This site on an outer membrane protein OmpA-like transmembrane domain from Halomonadaceae poses a mixed chemical problem. Aromatic and aliphatic side chains lie among glutamates and backbone groups, so a binder must cover greasy surface without stranding polar atoms.

Target sequence: MHAKERMMKRLIATAALATLVASPVLAQSYPGVPDAGPYLGAGIGHAKLDFNIEGFYRDLGFPNVSSDDTDVSYKLFAGYQFNPYFAVEAGYVDFGSFTASSTAAGFSGDAKLSVDGFTAALVGKLPIQSGFSVYGKLGMVAWDADLKESASFMGMSASASYGEDGTDPFYGIGAEYVVNQIVMRAELERYDISESGEDFTIDMISGSIGYRF

Starting 94-residue minibinder: GRRRPSMREHMLAATLSAFIKQFGHLLKLEGPLSPEVVKFAYRMAQNLLEAAEAKIDDDDDDDIEELEELAKKLKKAKKKFKKKYSDVLEDEDD

Co-folded model of the target and the binder:
């Protein structure tokens, strides 16, 4: 039930982003404002969770804990550049899943944390030379996290899942190279997902290709 | 009002829920369990209960209702499990 609502929210927001970018009004370049106009793109990256999943389970006494606090990520983005220095941007990011496992004689346990979200950001750019800019981002992410745990004794499994969502800040820096209508980016981003005194950050490095209208 | 549970509270609740279900399966199992599995399962239930009770003591009562219910359920399952495997688990309740 909650998973269907989150999938519907993701589908609706993805469709809204595509409609916004595909709109003939938004695709227009306005005269007299260099580099003004809408753009869209997609990227892949590598996300790292800065939360000690392994330590949590070890502190509970689970033996032989191992974890994978990284995953392949992807993002979709669309925005509007008002001038060479300033743009607004919205997007969707999937950070992938972060896992932990524990084993002993006759026992195995697994945990999987999956995180994704919708972003809105302000982008400030510094043109360095023709086609090349460095930029910073400051924004908010409306994220969803899904935690699934299972335990198996002698091949008999039991599982539980919990969902959480929230809205928290993120920021980043990057470099952008534009050739004609093709946009290429490299980015470093940090998503500060704070929960009641818990530090929960995701760092992401990504490369993207986009198109400006 | 109720505060949003932390990630640690979510992970603890999920682990408690999985073990409550697993103890139900183990109590219904008619084949033998090795003493090592029995002792490990019991020790983990003790550890989870200790962690849950420590969190309950530290937090606002309104924020911990789910954890209290899960702890009560696991405590009951642990007692039934000890009765079933009392020949293996004597003196494990220190």

All structures and effects here come from computational prediction, and none has been confirmed by experiment. Substitutions are in the binder, and each mutant is compared with the template, the best design so far.

Problem: Loop residue R4 lies against target E195, and its backbone hydrogen-bonds to target S196. What does R4K do?

Solution: Predicted affinity increases, and the mutant becomes the template. Lysine keeps the backbone bond, forms a salt bridge with target E164 and hydrogen-bonds to the backbone of target D165. Its charge seems better placed in this acidic patch.

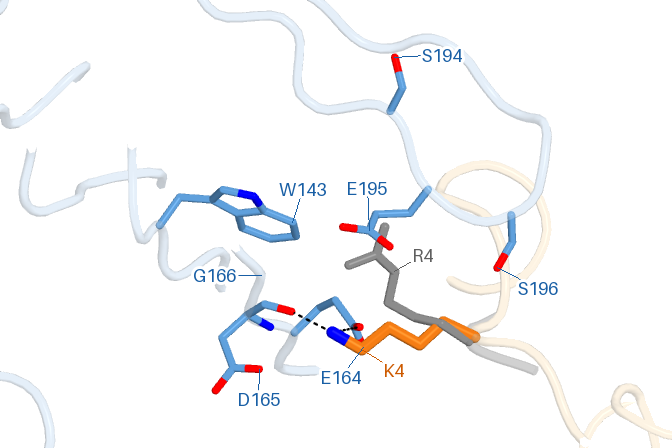
R4K near target E164, D165 and S196, with the old side chain gray, the new one orange and target residues blue. The close-ups each come from a single predicted structure, whose polar contacts are dashed; only those that persist from model to model count as bonds in the text.

Problem: Loop residue P5 grazes target S196, while L12 in helix 1 lightly touches target F56 and L60. How does P5G+L12Y fare?

Solution: It ranks far worse, and no reliable complex is predicted. Glycine may loosen the loop, or tyrosine may crowd the surface, but their effects cannot be separated.

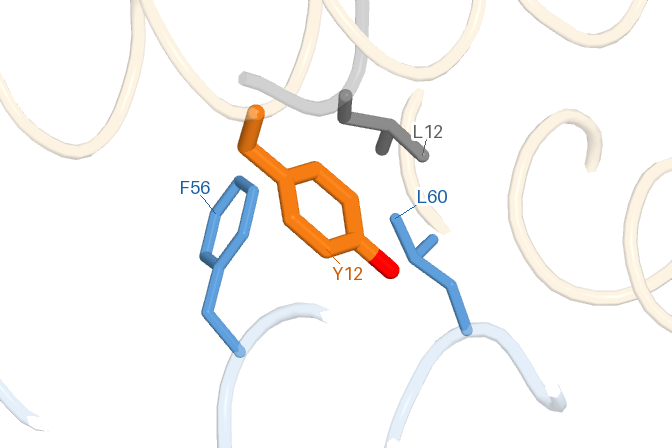
L12Y beside target F56 and L60.

Problem: T15 in helix 1 packs against target F62 and hydrogen-bonds to target E149. What follows from T15S?

Solution: Predicted affinity is much lower, with no dependable binding mode. Serine keeps the hydroxyl but lacks the methyl, whose packing may matter in this template.

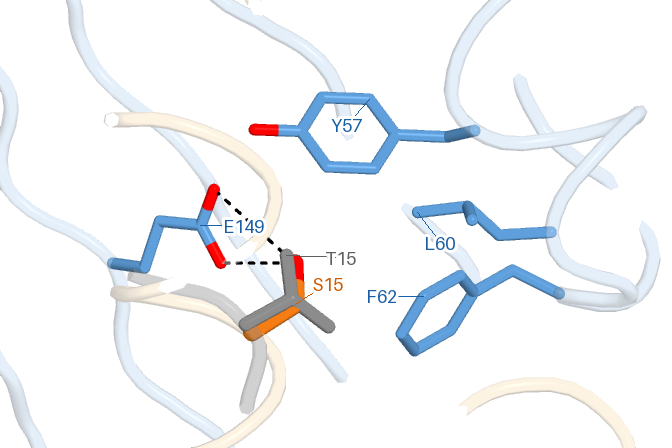
T15S near target F62 and E149.

Problem: M44 in helix 2 rests on target G61 and F62. What is the effect of M44Q?

Solution: It is predicted to be harmful. Glutamine hydrogen-bonds to the backbone of target L60 and still touches F62, but helix 1 loses packing against target L113 and E149. That shift may outweigh the new bond.

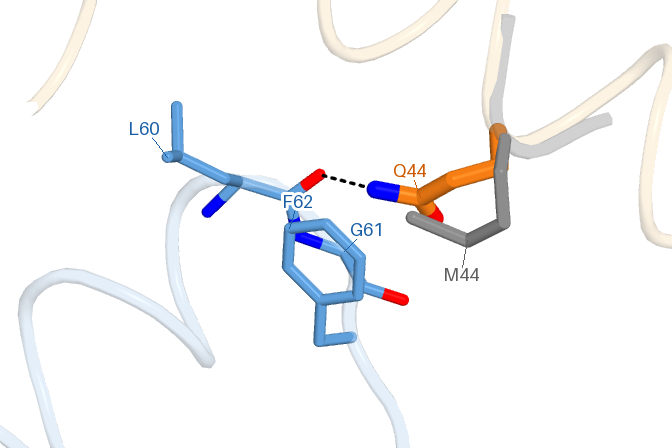
M44Q beside target L60, G61 and F62.

Problem: R8 in helix 1 lies on target F51 and F56 and pairs with target E198. F40 in helix 2 contacts target P63, F107 and F153. What about R8Q+F40L?

Solution: Predicted affinity decreases sharply, and the binder has no trustworthy placement. Losing the charge, the aromatic ring or both could be responsible.

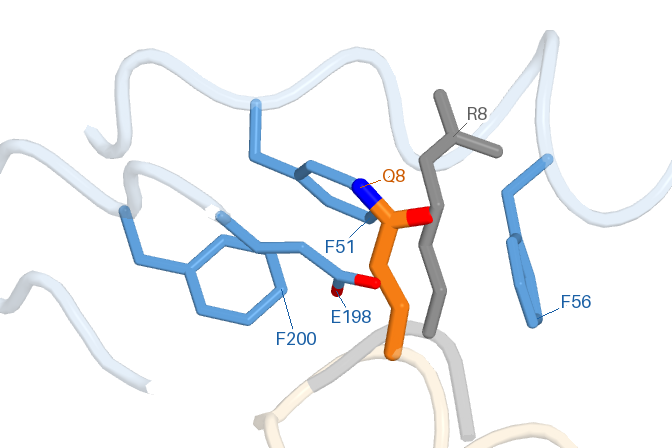
R8Q among target F51, F56 and E198.

Problem: T15 and M44 both touch target F62, with T15 also bonded to target E149. What happens with T15S+M44Q?

Solution: The pair is expected to enhance affinity and joins the template, although each substitution alone ranks worse. S15 keeps the E149 bond, Q44 bonds to the target L60 backbone while covering G61 and F62, and binder L48 gains contact with F62. The two may allow a joint repacking around that ring, though the contacts do not fully explain the reversal.

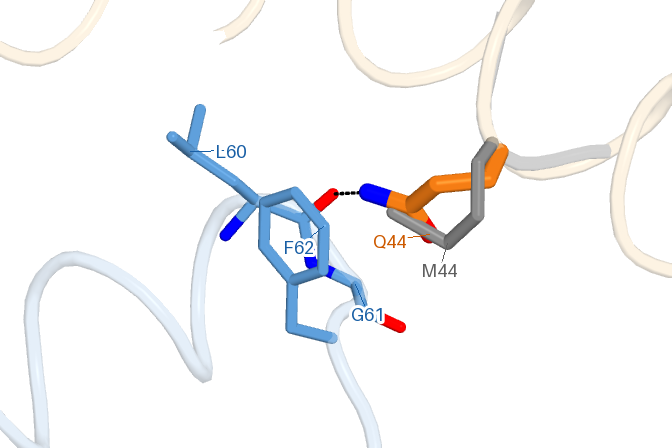
M44Q with target L60, G61 and F62.

Problem: Q22 in helix 1 hydrogen-bonds to the backbone of target A151 and M156 and packs against A151, F153 and A158. How does Q22L compare?

Solution: Predicted affinity is lower. Leucine retains only the F153 contact, and binder F19 loses its own contact with that ring. The amide probably matters because it satisfies backbone groups that a hydrocarbon cannot.

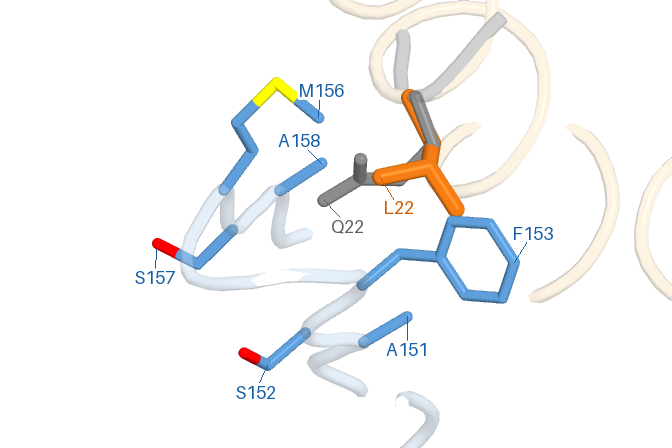
Q22L near target A151, F153, M156 and A158.

Problem: K4 forms salt bridges with target E164 and D165, and Q44 bonds to the target L60 backbone. What does K4Y+Q44I do?

Solution: It is predicted to be very harmful, yielding no convincing complex. Both substitutions remove a side chain suited to its polar partners, so either could be the cause.

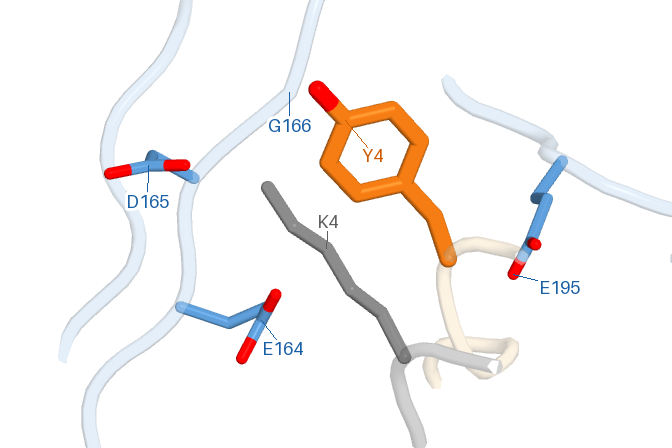
K4Y near target E164, D165 and E195.

Problem: V37 in helix 2 skims target A105, G106, F153 and M154, while L70 in helix 3 just reaches target Y162. How does V37I+L70I fare?

Solution: It ranks worse. I37 packs against F153 and M154, and I70 remains marginal. These contacts do not account for the decline.

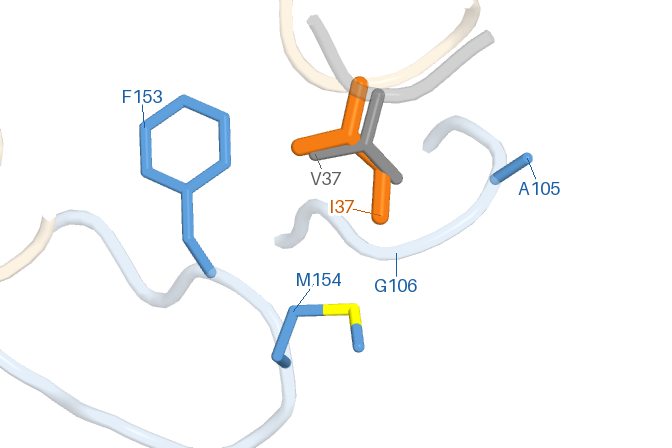
V37I near target A105, G106, F153 and M154.

Problem: Loop residue R3 hydrogen-bonds to target S196, and R8 lies on target F51 and F56. What comes of R3D+R8K?

Solution: The pair is predicted to be harmless but no improvement, so the template stays. D3 makes no lasting contact, while K8 keeps the aromatic packing and forms a salt bridge with target E198. Gain and loss may cancel, or both may be minor.

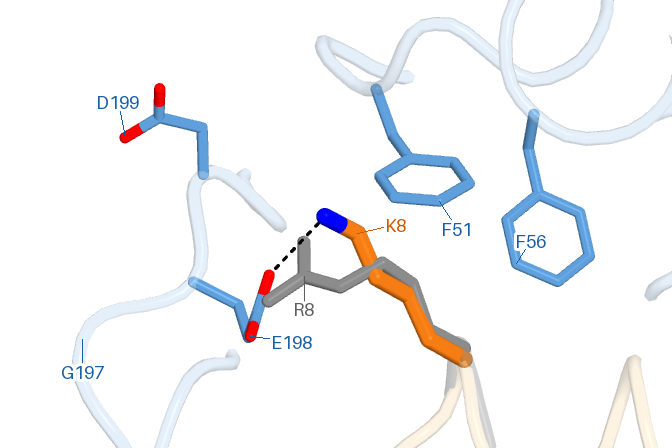
R8K among target F51, F56 and E198.

Problem: S17 in helix 1 hydrogen-bonds to target Y162. What does S17E change?

Solution: Predicted affinity is higher, and E17 is carried forward. Glutamate keeps the bond and also packs against target A160, so its extra reach probably helps. Elsewhere, binder R8 gains a backbone bond to target E198, while R3 loses its bond to target S196.

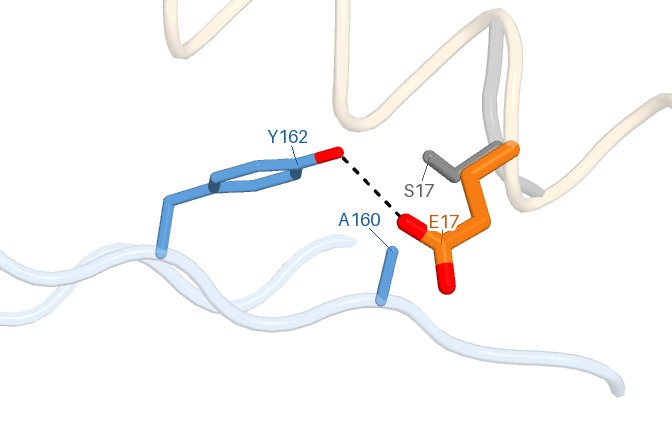
S17E beside target A160 and Y162.

Problem: In helix 1, A13 touches target Y162, and A18 barely reaches target A151, A158 and A160. What is the effect of A13M+A18V?

Solution: It is predicted to be helpful, and both substitutions enter the template. M13 stays on Y162, while V18 packs against target S150, A151, A158 and S159. Filling space over these small residues is a plausible reason, though neither substitution is tested alone. The gain comes even as binder K4 loses its salt bridge to target E164.

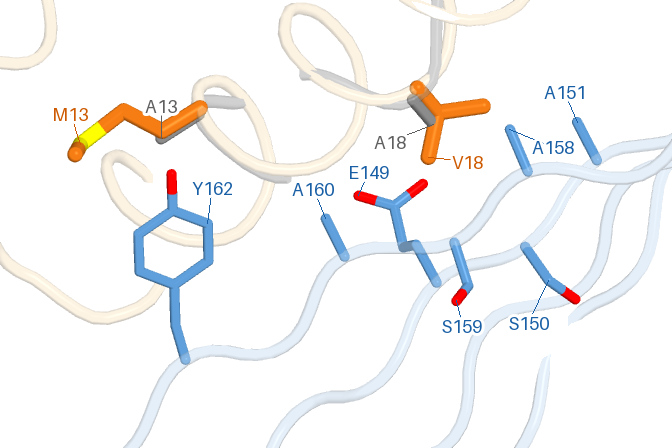
A18V and A13M with target S150, A151, A158, S159 and Y162.

Problem: F40 contacts target P63, F107 and F153, and L48 in helix 2 covers target L60 and F62. How does F40L+L48Y compare?

Solution: It is expected to reduce affinity greatly. Y48 keeps the same partners, but L40 has no stable contact, and binder F19 slips off target F62 and F107. Both mutants containing F40L rank far worse, which points toward the missing ring without isolating it.

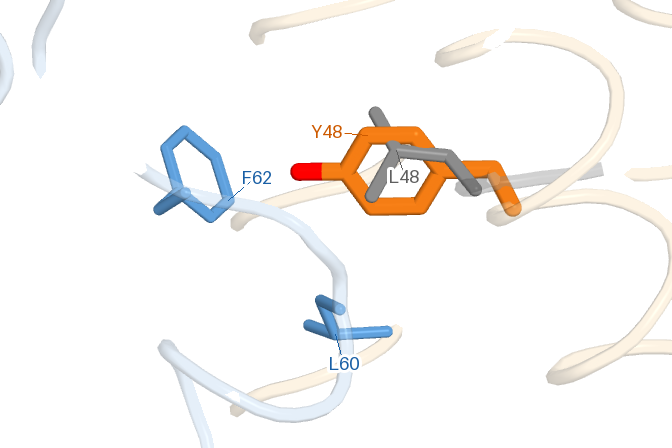
L48Y beside target L60 and F62.

Problem: Loop residue S6 hydrogen-bonds to target E198, while D59, in another loop, has no consistent target contact. What does S6T+D59G do?

Solution: Predicted affinity is essentially unchanged, and the template is retained. T6 preserves the bond and adds contact with target S196, while G59 stays off the interface. Either hydroxyl side chain appears adequate at position 6.

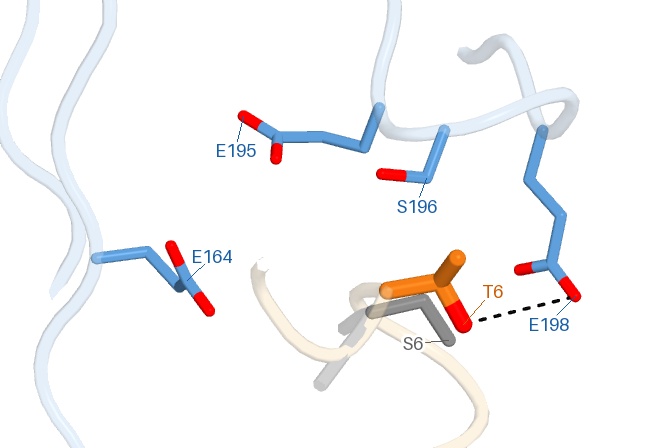
S6T near target S196 and E198.

Problem: In helix 1, A14 sits against target E149 and Y162, and F19 meets target F62, F107 and F153. What follows from A14L+F19N?

Solution: Predicted affinity decreases steeply. N19 makes no persistent contact. L14 reaches target L147, A160, S161 and Y162, but binder M13 and E17 lose their hold on Y162. Lost aromatic packing and crowding by leucine may both contribute.

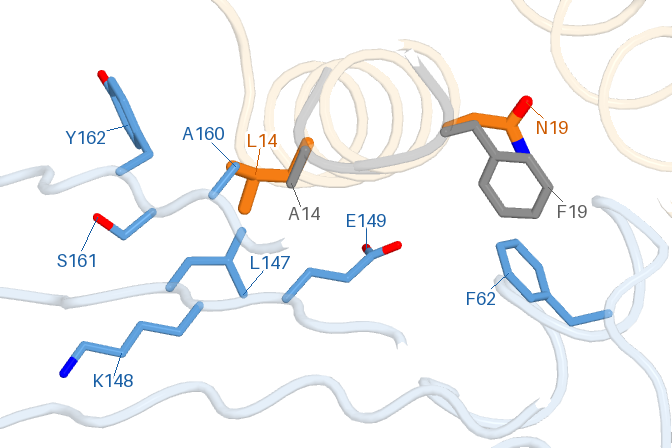
A14L and F19N with target F62, L147, E149 and Y162.

The best design carries R4K+A13M+T15S+S17E+A18V+M44Q. It ranks far better than the start, and its interface is predicted with confidence.

Final sequence: GRRKPSMREHMLMASLEVFIKQFGHLLKLEGPLSPEVVKFAYRQAQNLLEAAEAKIDDDDDDDIEELEELAKKLKKAKKKFKKKYSDVLEDEDD

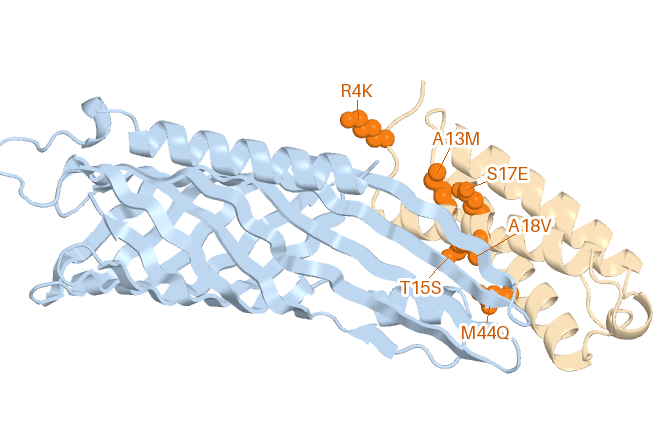
The final complex, with the target pale blue, the binder pale orange and side chains that differ from the start as orange spheres.

The predictions favor a hydrophobic center, with binder F19 and F40 against target F107 and F153, M11 against target F51, F56, Y57 and L147, and L48 over target L60 and F62. They also favor M13 and V18 together along the target's strands.

Around this center, the preferred binder residues are lysine at 4, a long basic side chain at 8, a hydroxyl at 6 for target E198, glutamate at 17 for target Y162, and glutamine at 22 for the target backbone. S15 and Q44 are favored only as a pair.

The predictions argue against replacing the Q22 amide with leucine. Less certainly, since the evidence comes from double mutants, they disfavor removing the rings at 19 and 40, losing the charge at 4 or 8, and adding bulk at 12 or 14.